The surface this antibody covers on BolA, a transcriptional regulator from Holospora, is mostly one helix, along with the loops at either end and the edge of a neighboring strand. It offers a mix of hydrophobic, polar and charged side chains.

The target, possibly one domain of the full protein: MNFTTDSSVTNVVWVHQQLIQAFPGALVTVTDTRKDDQHLSVHIITALFKDVSLIQRHRQVYSALQGETGYRVHALSLCTQTPEEAS

The starting antibody Fv: VH: QVQLQQSGAELAKPGASVNLSCKASGYTVTNYLIHWVKQRPGQGLEWIGYIFLNNGKTSYNQQFKDKATLTADKSSSTAYMQLSRLTYEDSSVYYCARELNDSPNNDGRMDVWGTGTTVTVSS VL: DVLMTQIPLSLPVSLGDQASISCRSSQNLVINEELAHLEWYLQKPGQSPKLLIYKVSDRASGVPDRFSGSGSGTDFTLKISRVEAEDLGVYYCFQGLFTPLTFGSGTKLEIK

A model of the two together, with the target as the first chain:
Amino acid sequence: MNFTTDSSVTNVVWVHQQLIQAFPGALVTVTDTRKDDQHLSVHIITALFKDVSLIQRHRQVYSALQGETGYRVHALSLCTQTPEEAS
Amino acid sequence: QVQLQQSGAELAKPGASVNLSCKASGYTVTNYLIHWVKQRPGQGLEWIGYIFLNNGKTSYNQQFKDKATLTADKSSSTAYMQLSRLTYEDSSVYYCARELNDSPNNDGRMDVWGTGTTVTVSS
Amino acid sequence: DVLMTQIPLSLPVSLGDQASISCRSSQNLVINEELAHLEWYLQKPGQSPKLLIYKVSDRASGVPDRFSGSGSGTDFTLKISRVEAEDLGVYYCFQGLFTPLTFGSGTKLEIK
Repeated sequence: MNFTTDSSVTNVVWVHQQLIQAFPGALVTVTDTRKDDQHLSVHIITALFKDVSLIQRHRQVYSALQGETGYRVHALSLCTQTPEEAS
Repeated sequence: QVQLQQSGAELAKPGASVNLSCKASGYTVTNYLIHWVKQRPGQGLEWIGYIFLNNGKTSYNQQFKDKATLTADKSSSTAYMQLSRLTYEDSSVYYCARELNDSPNNDGRMDVWGTGTTVTVSS
Repeated sequence: DVLMTQIPLSLPVSLGDQASISCRSSQNLVINEELAHLEWYLQKPGQSPKLLIYKVSDRASGVPDRFSGSGSGTDFTLKISRVEAEDLGVYYCFQGLFTPLTFGSGTKLEIK
């Protein structure tokens, strides 16, 4: 059997891993909206976005994905919030 | 009324370093990014990077990562760029520009520009 | 890196003409199906660049309404409805989302 620690990962898992690493302590939810592993929705909540503009939050998220959004993932929808904004 | 005051022209030899400054005036210190932009004589604009004034975090164009070092002094509202190991290709005008970064409703853009600092690298 | 291609590189006009400048990106700039961080700057001779348009179509403070921006995806346009002498200079498009942030090559607006 076995598929033990297979290095193959879905894009959902990969995006989640990159964002957790880039935003320590963030709450990150990645949803595969069309069940194709290509159209993903990301909700990220972190205090690190306090006093950070929307464009800069987007820059930080895309930078964490290392330029792979056009190659690895076809479409990415973003919701970026502080804990205060999410409550 | 916000102004970005850039330091004066620099004349340097190949291999040297220069330090450029960009001081914000006319306001209380707020949450800003300062972008740096290069323009060779008669050429277009190249983005070098930016720095958060409040915490000193940076983002670089990878082409400039070994050329430019960005720092900031929050208490004096001044951003700095050091250009190292100068070559003749570093002769350019260098601009700083402000981007507001103080709320999710502020759509960042370079809305205030300095007047530029000319760097001339000559033997 | 996102390449920003401007057409034309030089645009000779008569005062009062309409002018149109195209900017195309090598990558889709649209976020969440609607938002693009696409900007236009004007650099008049001997001056620093100045912001004209941000978010594709929003005019910066003090910019006359004869300037309008439009577009989506990878194709964007700046239009000047009636060119005045103060409009002469080099126009740059700029994408402000994907690092490294990148300018177009520029379009020089000049008198015939």

Numbering runs sequentially along each chain rather than following an antibody scheme. All structures here are computer predictions, and all outcomes are calculated from their interfaces, not measured. Each candidate is built on and compared with the incumbent, the best design so far.

The first candidate changes heavy-chain leucine 33 to phenylalanine, phenylalanine 52 to tyrosine, leucine 53 to proline and aspartate 107 to asparagine. Phe52 packs on target Gln56, Leu33 and Asp107 only graze the helix, and Leu53 has no steady contact. Predicted affinity decreases sharply, and no reliable pose emerges. Proline may distort the second heavy-chain loop, but the four substitutions cannot be separated.

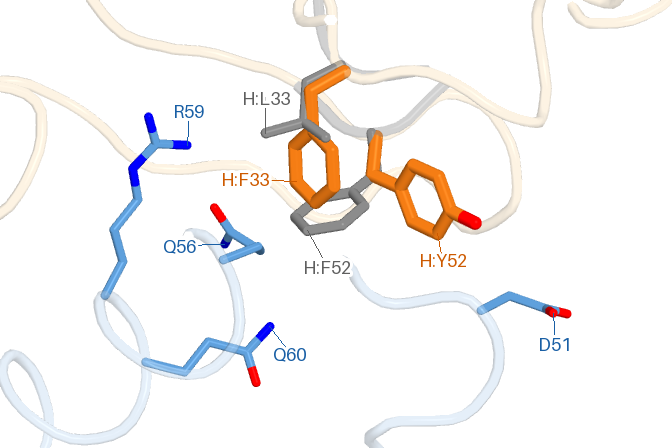
Heavy-chain leucine 33 to phenylalanine and phenylalanine 52 to tyrosine, overlaid on the incumbent's pose near target Gln56 and Arg59, with old side chains gray, new ones orange and the target blue. Only one of the repeated predictions is pictured each time, with dashes for its possible hydrogen bonds; the discussion ignores those that don't recur across predictions.

Next come heavy-chain asparagine 31 to threonine and asparagine 101 to leucine. Both asparagines hydrogen-bond to the backbone of target Asp51, and Asn101 also bonds to Ser53 and rests on Val52. The candidate ranks far worse and cannot be placed with confidence. Leucine's side chain forms no hydrogen bonds, a plausible handicap against this polar loop, though the threonine may share the blame.

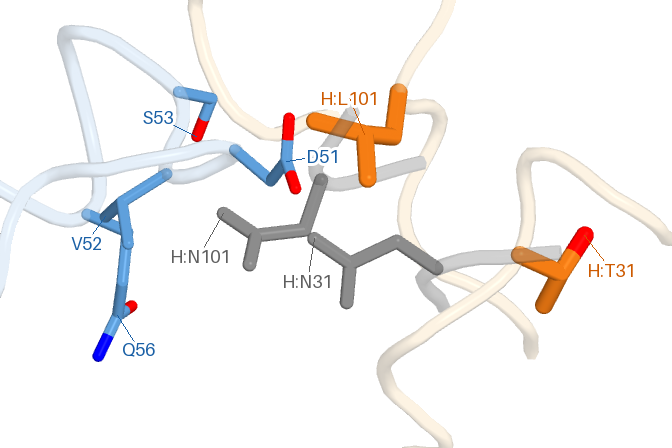
Heavy-chain asparagine 101 to leucine and asparagine 31 to threonine, overlaid on the incumbent's pose beside target Asp51, Val52 and Ser53.

Heavy-chain glutamate 99 to leucine is paired with light-chain leucine 101 to aspartate. Glu99 forms a salt bridge with target Arg59, which Leu101 brushes. This is predicted to diminish binding greatly, leaving the pose uncertain. An acid on the other chain apparently cannot stand in for the glutamate.

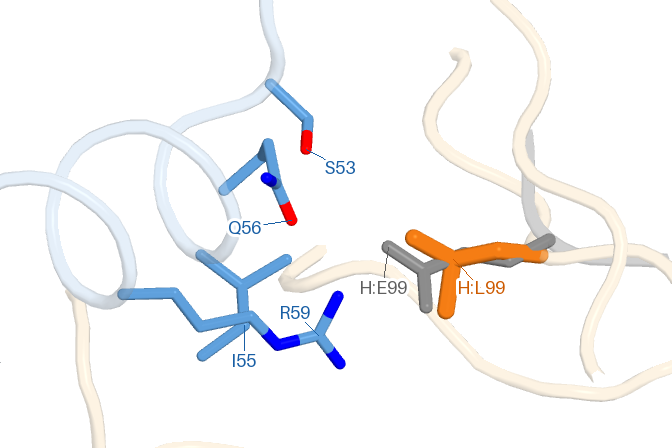
Heavy-chain glutamate 99 to leucine, overlaid on the incumbent's pose near target Gln56 and Arg59.

Another candidate takes heavy-chain serine 103 to asparagine and light-chain leucine 101 to phenylalanine. The serine skims target Val52 through Leu54, and the leucine skims Arg59. Predicted affinity holds about level. Asn103 stays peripheral and the new ring packs on Arg59, but light-chain Leu97 leaves target His58, so gains and losses may cancel.

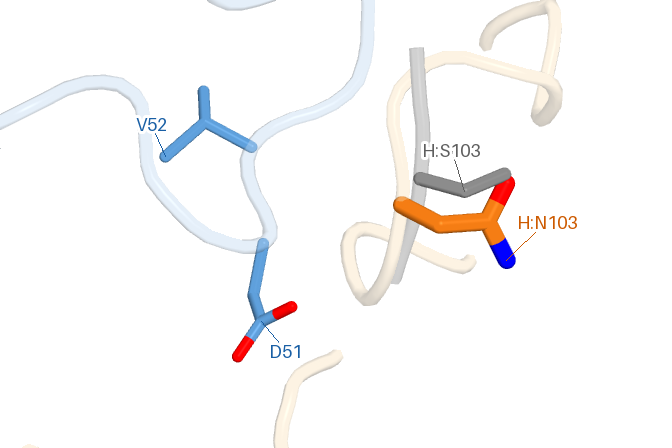
Heavy-chain serine 103 to asparagine, with target Asp51 and Val52.

Heavy-chain asparagine 101 to threonine, on its own, alters the residue bonded to target Asp51 and Ser53. The ranking is essentially unchanged. Thr101 has just a backbone-to-backbone hydrogen bond with Ser53, suggesting that the amide is dispensable if the loop stays in place.

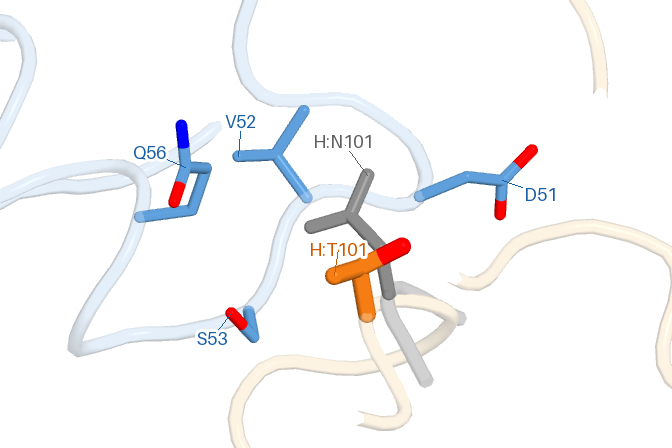
Heavy-chain asparagine 101 to threonine, beside target Asp51, Val52 and Ser53.

Four heavy-chain substitutions follow: asparagine 31 to aspartate, tyrosine 50 to proline, aspartate 102 to methionine and glycine 108 to leucine. On the target, Asn31 bonds to the Asp51 backbone, Tyr50 bonds to and packs on Gln56, and Asp102 and Gly108 lightly touch Asp51 and Ile55, respectively. Predicted affinity drops steeply, with no trustworthy pose. Replacing the tyrosine with proline is one suspect, and adding an acid beside Asp51 is another.

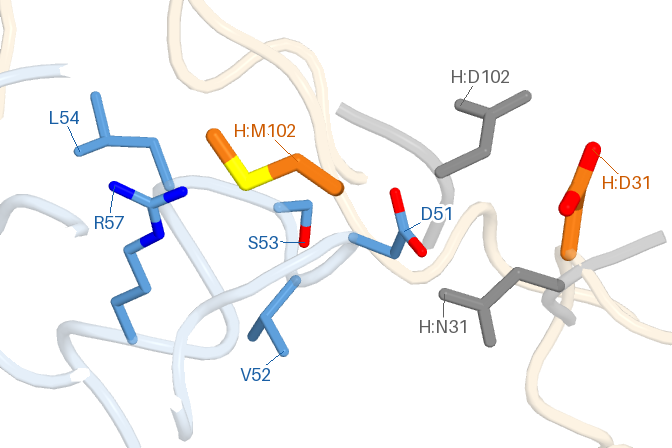
Heavy-chain aspartate 102 to methionine and asparagine 31 to aspartate, overlaid on the incumbent's pose near target Asp51 through Leu54.

Heavy-chain tyrosine 50 to phenylalanine and glutamate 99 to leucine arrive with light-chain leucine 97 to phenylalanine and phenylalanine 98 to valine. The heavy-chain pair holds target Gln56 and Arg59. Leu97 lies against Ile55, His58 and Tyr62, and Phe98 against Tyr62. The result ranks much worse and has no dependable pose. Removing both the hydroxyl and the salt bridge could explain this, though the hydrophobic packing is altered too.

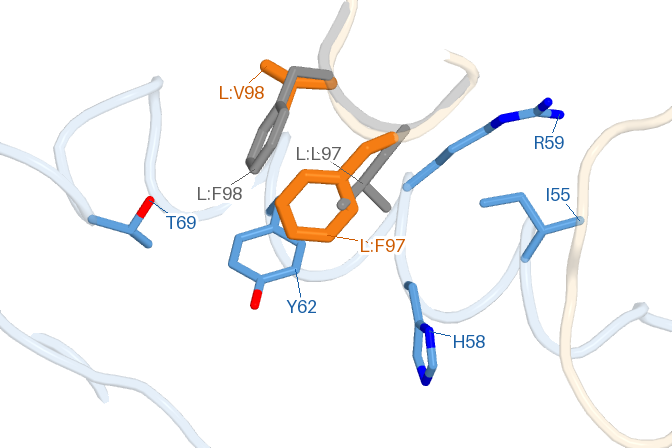
Light-chain leucine 97 to phenylalanine and phenylalanine 98 to valine, overlaid on the incumbent's pose near target Ile55, His58 and Tyr62.

Heavy-chain serine 103 to glutamine changes a single residue that grazes target Val52 through Leu54. It is predicted to diminish binding severely, and the pose becomes unreliable. Such light contacts do not explain the loss, especially since asparagine was tolerated.

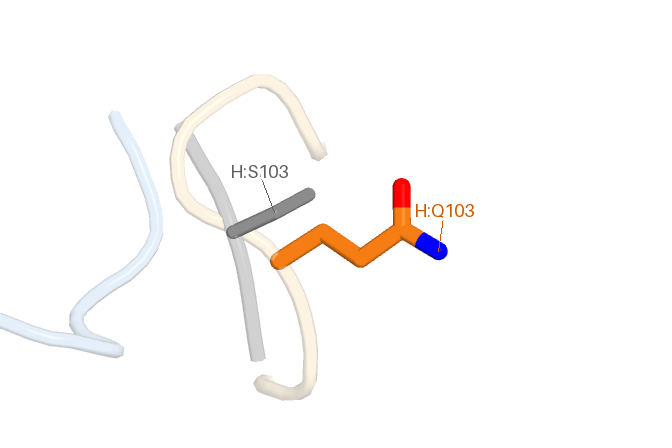
Heavy-chain serine 103 to glutamine, with no target residue near enough to draw.

Heavy-chain glycine 108 to glutamine comes with light-chain leucine 35 to threonine. The glycine sits at the fringe of target Ile55, the leucine at the fringe of Leu54 and His58. Predicted affinity decreases. Without a convincing pose, the cause could lie with either substitution.

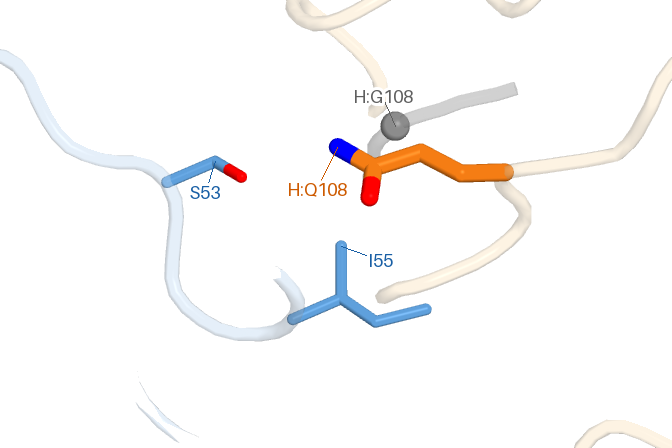
Heavy-chain glycine 108 to glutamine, near target Ser53 and Ile55.

The next pair is heavy-chain aspartate 102 to serine and proline 104 to threonine. Asp102 brushes target Asp51, while Pro104 brushes Val52 through Leu54, Arg57 and Glu85. The candidate ranks about even with the incumbent. Ser102 remains marginal, Thr104 has no steady contact, and light-chain Asn32 loses its bond to target Ser77. Neither original side chain seems essential.

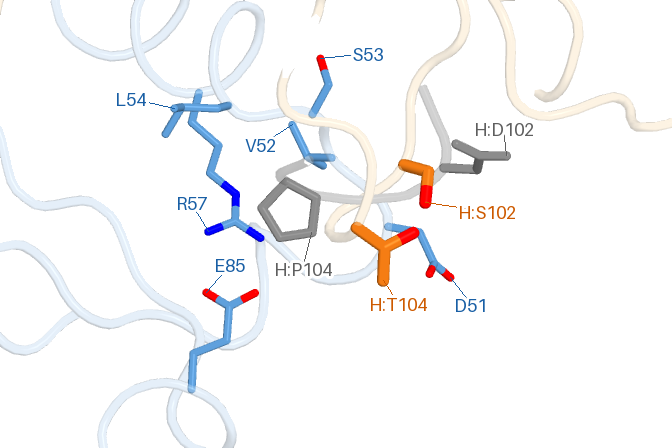
Heavy-chain proline 104 to threonine and aspartate 102 to serine, near target Asp51 through Leu54, Arg57 and Glu85.

Heavy-chain tyrosine 50 to isoleucine and serine 103 to glycine replace a partner of target Gln56 and a light contact around Ser53. Predicted affinity falls a long way, and the pose is unresolved. Losing the tyrosine may be responsible, but position 103 has proved sensitive by itself.

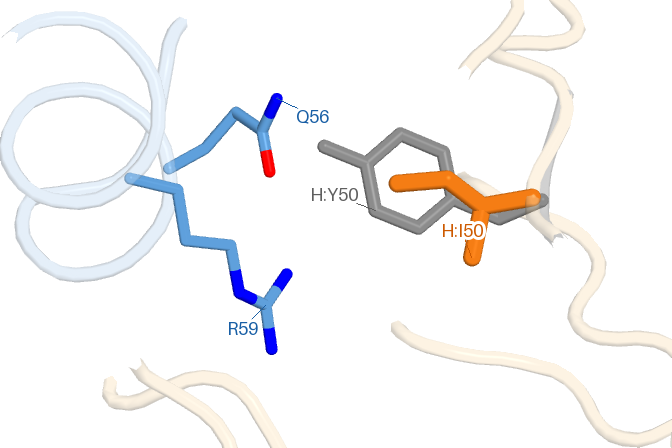
Heavy-chain tyrosine 50 to isoleucine, overlaid on the incumbent's pose near target Gln56 and Arg59.

Heavy-chain asparagine 101 to glycine removes the side chain facing target Asp51 through Ser53. This candidate ranks worse. Gly101 makes no steady contact and the pose shifts, pulling heavy-chain Asn31 and Phe52 and light-chain Asn32 from their target partners. Given the threonine and leucine candidates, a compact polar side chain probably steadies this loop.

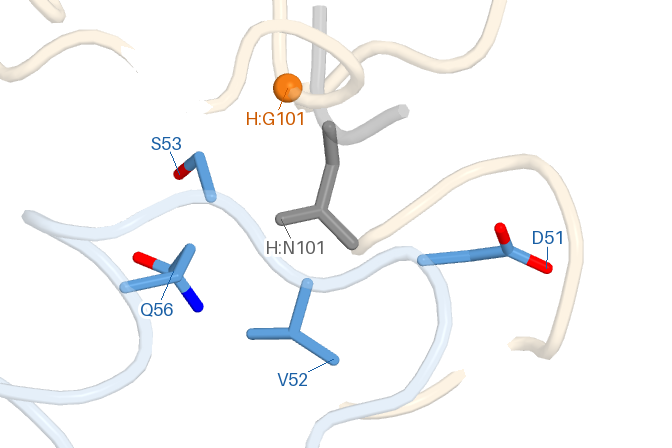
Heavy-chain asparagine 101 to glycine, beside target Asp51, Val52 and Ser53.

Light-chain phenylalanine 98 to isoleucine alters a residue packed on target Tyr62. The substitution is predicted to boost binding, and this candidate becomes the incumbent. Ile98 keeps the Tyr62 contact, while light-chain Ile31 reaches target Leu78 and light-chain His37 bonds to target His58. The smaller side chain may let neighboring loops settle differently in this setting.

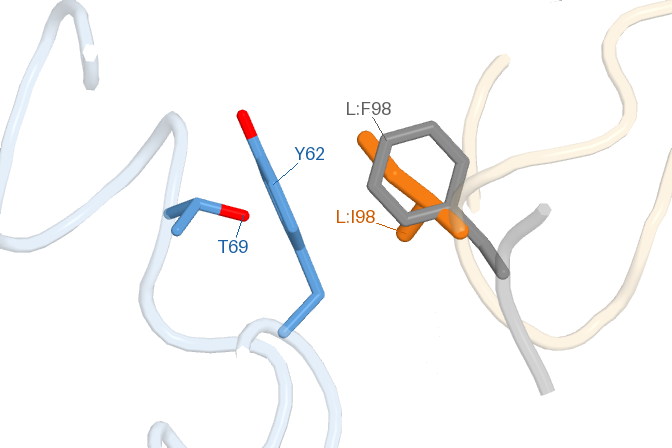
Light-chain phenylalanine 98 to isoleucine, with target Tyr62 and Thr69.

On that background come heavy-chain serine 103 to aspartate and light-chain histidine 37 to valine. Ser103 has only glancing contacts, whereas His37 packs on target Ile55 and bonds to His58. Predicted affinity increases, and both substitutions carry forward. Val37 stays on Ile55, Asp103 has no steady partner, and the pose shifts. Light-chain Ile31 trades target Leu78 for Leu54 and Ile55. Heavy-chain Glu99 gains a bond to target Gln56, while heavy-chain Asn101 lets go of Ser53. Closer hydrophobic packing may be the benefit, though neither substitution is isolated.

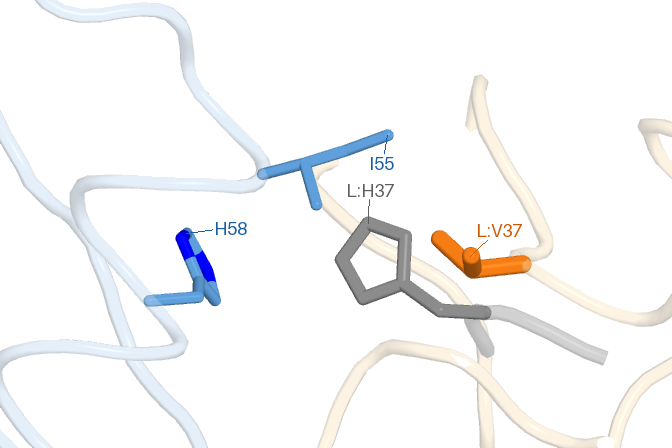
Light-chain histidine 37 to valine, with target Ile55 and His58.

Light-chain isoleucine 98 to phenylalanine restores the original ring against target Tyr62. Predicted affinity hardly moves, so isoleucine stays. Phe98 still packs on Tyr62, and light-chain Glu34 and Leu35 take over some helix contacts from light-chain Ile31. Isoleucine's earlier advantage seems to depend on its surroundings.

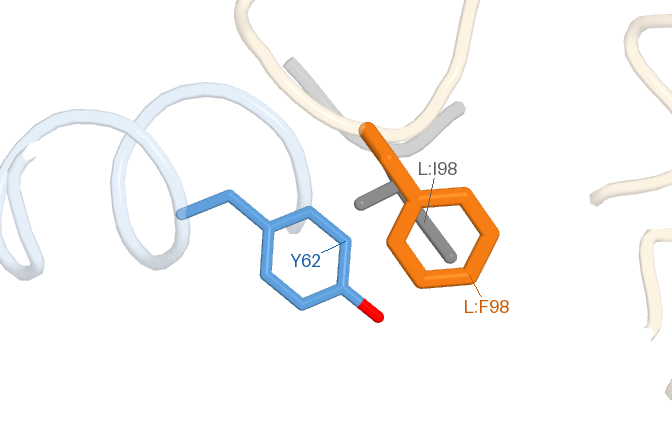
Light-chain isoleucine 98 to phenylalanine, against target Tyr62.

Light-chain proline 100 to threonine and leucine 101 to isoleucine change residues that graze target Gln66 and Arg59, respectively. The pair is predicted to diminish binding. Thr100 has no steady contact and Ile101 still only grazes Arg59. Elsewhere in the light chain, Gln27 bonds to the target's Thr69 backbone and Leu35 replaces Ile31 on the helix. A similar exchange was harmless just before, so the loss may instead reflect proline's role in shaping its loop.

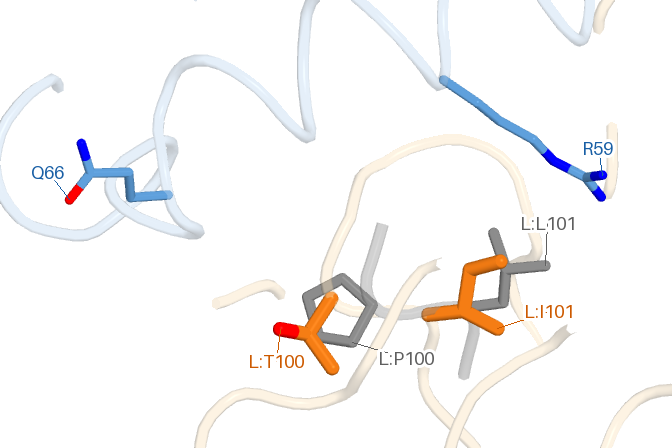
Light-chain leucine 101 to isoleucine and proline 100 to threonine, near target Arg59 and Gln66.

Heavy-chain leucine 33 to tyrosine, tyrosine 50 to serine and proline 104 to leucine join light-chain leucine 97 to tyrosine. In the incumbent, Tyr50 packs on target Arg59 and Leu97 on His58, while Leu33 and Pro104 make slight contact. The candidate ranks far worse, with no credible pose. Losing the ring at heavy-chain 50 or crowding the helix at light-chain 97 could each contribute.

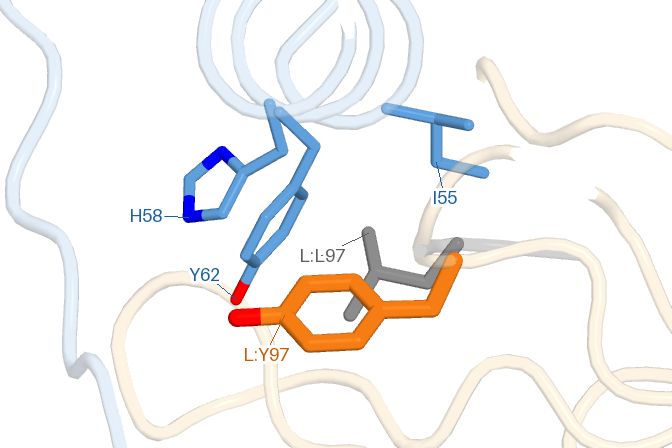
Light-chain leucine 97 to tyrosine, overlaid on the incumbent's pose near target Ile55, His58 and Tyr62.

Another heavy-chain set takes leucine 33 to phenylalanine, lysine 57 to leucine, aspartate 107 to asparagine and glycine 108 to aspartate. Asp107 now bonds to target Ser53 and packs on Ile55, Leu33 and Gly108 skim the helix, and Lys57 has no steady partner. Predicted affinity increases, making this the incumbent. Phe33 packs on target Gln56 and Leu57 on Gln60. Asn107 disengages, while Asp108 bonds to Ser53 and Gln56 and rests on Ile55. An acid suits this spot, where a helix begins and hydrogen-bond donors cluster.

Elsewhere, heavy-chain Asn101 regains bonds to the target's Asp51 and Ser53 backbone. The apparent costs are that heavy-chain Phe52 leaves Gln56, light-chain Thr99 loses a bond to Gln66, and heavy-chain Asp103 approaches the like-charged Asp51. No single substitution can claim the gain. Phe33 and Asn107 also appeared in the first candidate, so a poor combination need not condemn its members.

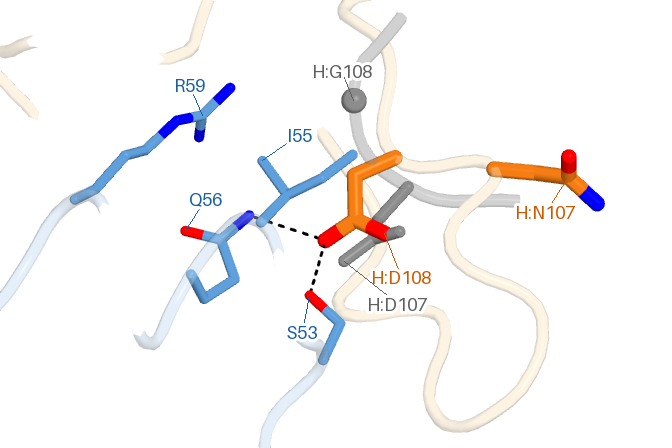
Heavy-chain glycine 108 to aspartate and aspartate 107 to asparagine, with target Ser53, Ile55, Gln56 and Arg59.

This last candidate is the best overall, ranking far better than the start with a confidently predicted interface. It carries heavy-chain Phe33, Leu57, Asp103, Asn107 and Asp108, and light-chain Val37 and Ile98.

The final sequence: VH: QVQLQQSGAELAKPGASVNLSCKASGYTVTNYFIHWVKQRPGQGLEWIGYIFLNNGLTSYNQQFKDKATLTADKSSSTAYMQLSRLTYEDSSVYYCARELNDDPNNNDRMDVWGTGTTVTVSS VL: DVLMTQIPLSLPVSLGDQASISCRSSQNLVINEELAVLEWYLQKPGQSPKLLIYKVSDRASGVPDRFSGSGSGTDFTLKISRVEAEDLGVYYCFQGLITPLTFGSGTKLEIK

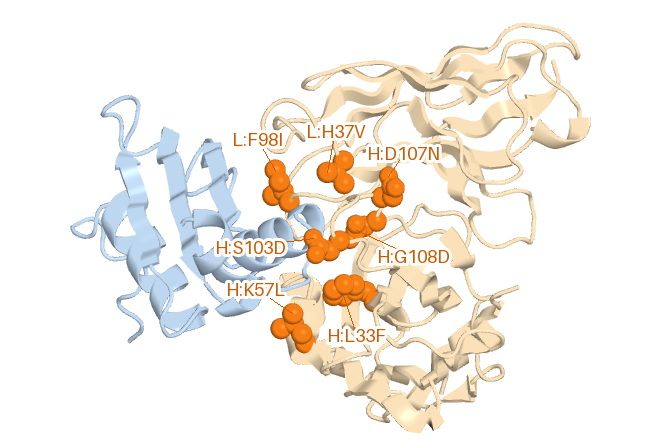
The final complex, with the target pale blue, the antibody pale orange and the side chains that differ from the start as orange spheres.

The predictions favor a binder that meets this helix with two kinds of chemistry. The target's Leu54, Ile55, His58 and Tyr62 suit aliphatic side chains, supplied by light-chain Ile31, Leu35, Val37, Leu97 and Ile98, although phenylalanine can also serve at 98. The polar side suits acids: heavy-chain Glu99 for target Arg59 and Gln56, and heavy-chain Asp108 for Ser53 and Gln56. A compact polar residue at heavy-chain 101 holds the target loop from Asp51 to Ser53. Heavy-chain Phe33 and Leu57 add packing on target Gln56 and Gln60, and hydroxyls at heavy-chain Ser59 and light-chain Thr99 meet target Ser63.

The clearest things to avoid are glycine at heavy-chain 101 and glutamine at heavy-chain 103, each unfavorable alone. The predictions also argue against replacing heavy-chain Glu99 or Tyr50, putting an aromatic ring at light-chain 97, or removing light-chain Pro100, though those substitutions were only ever tested alongside others.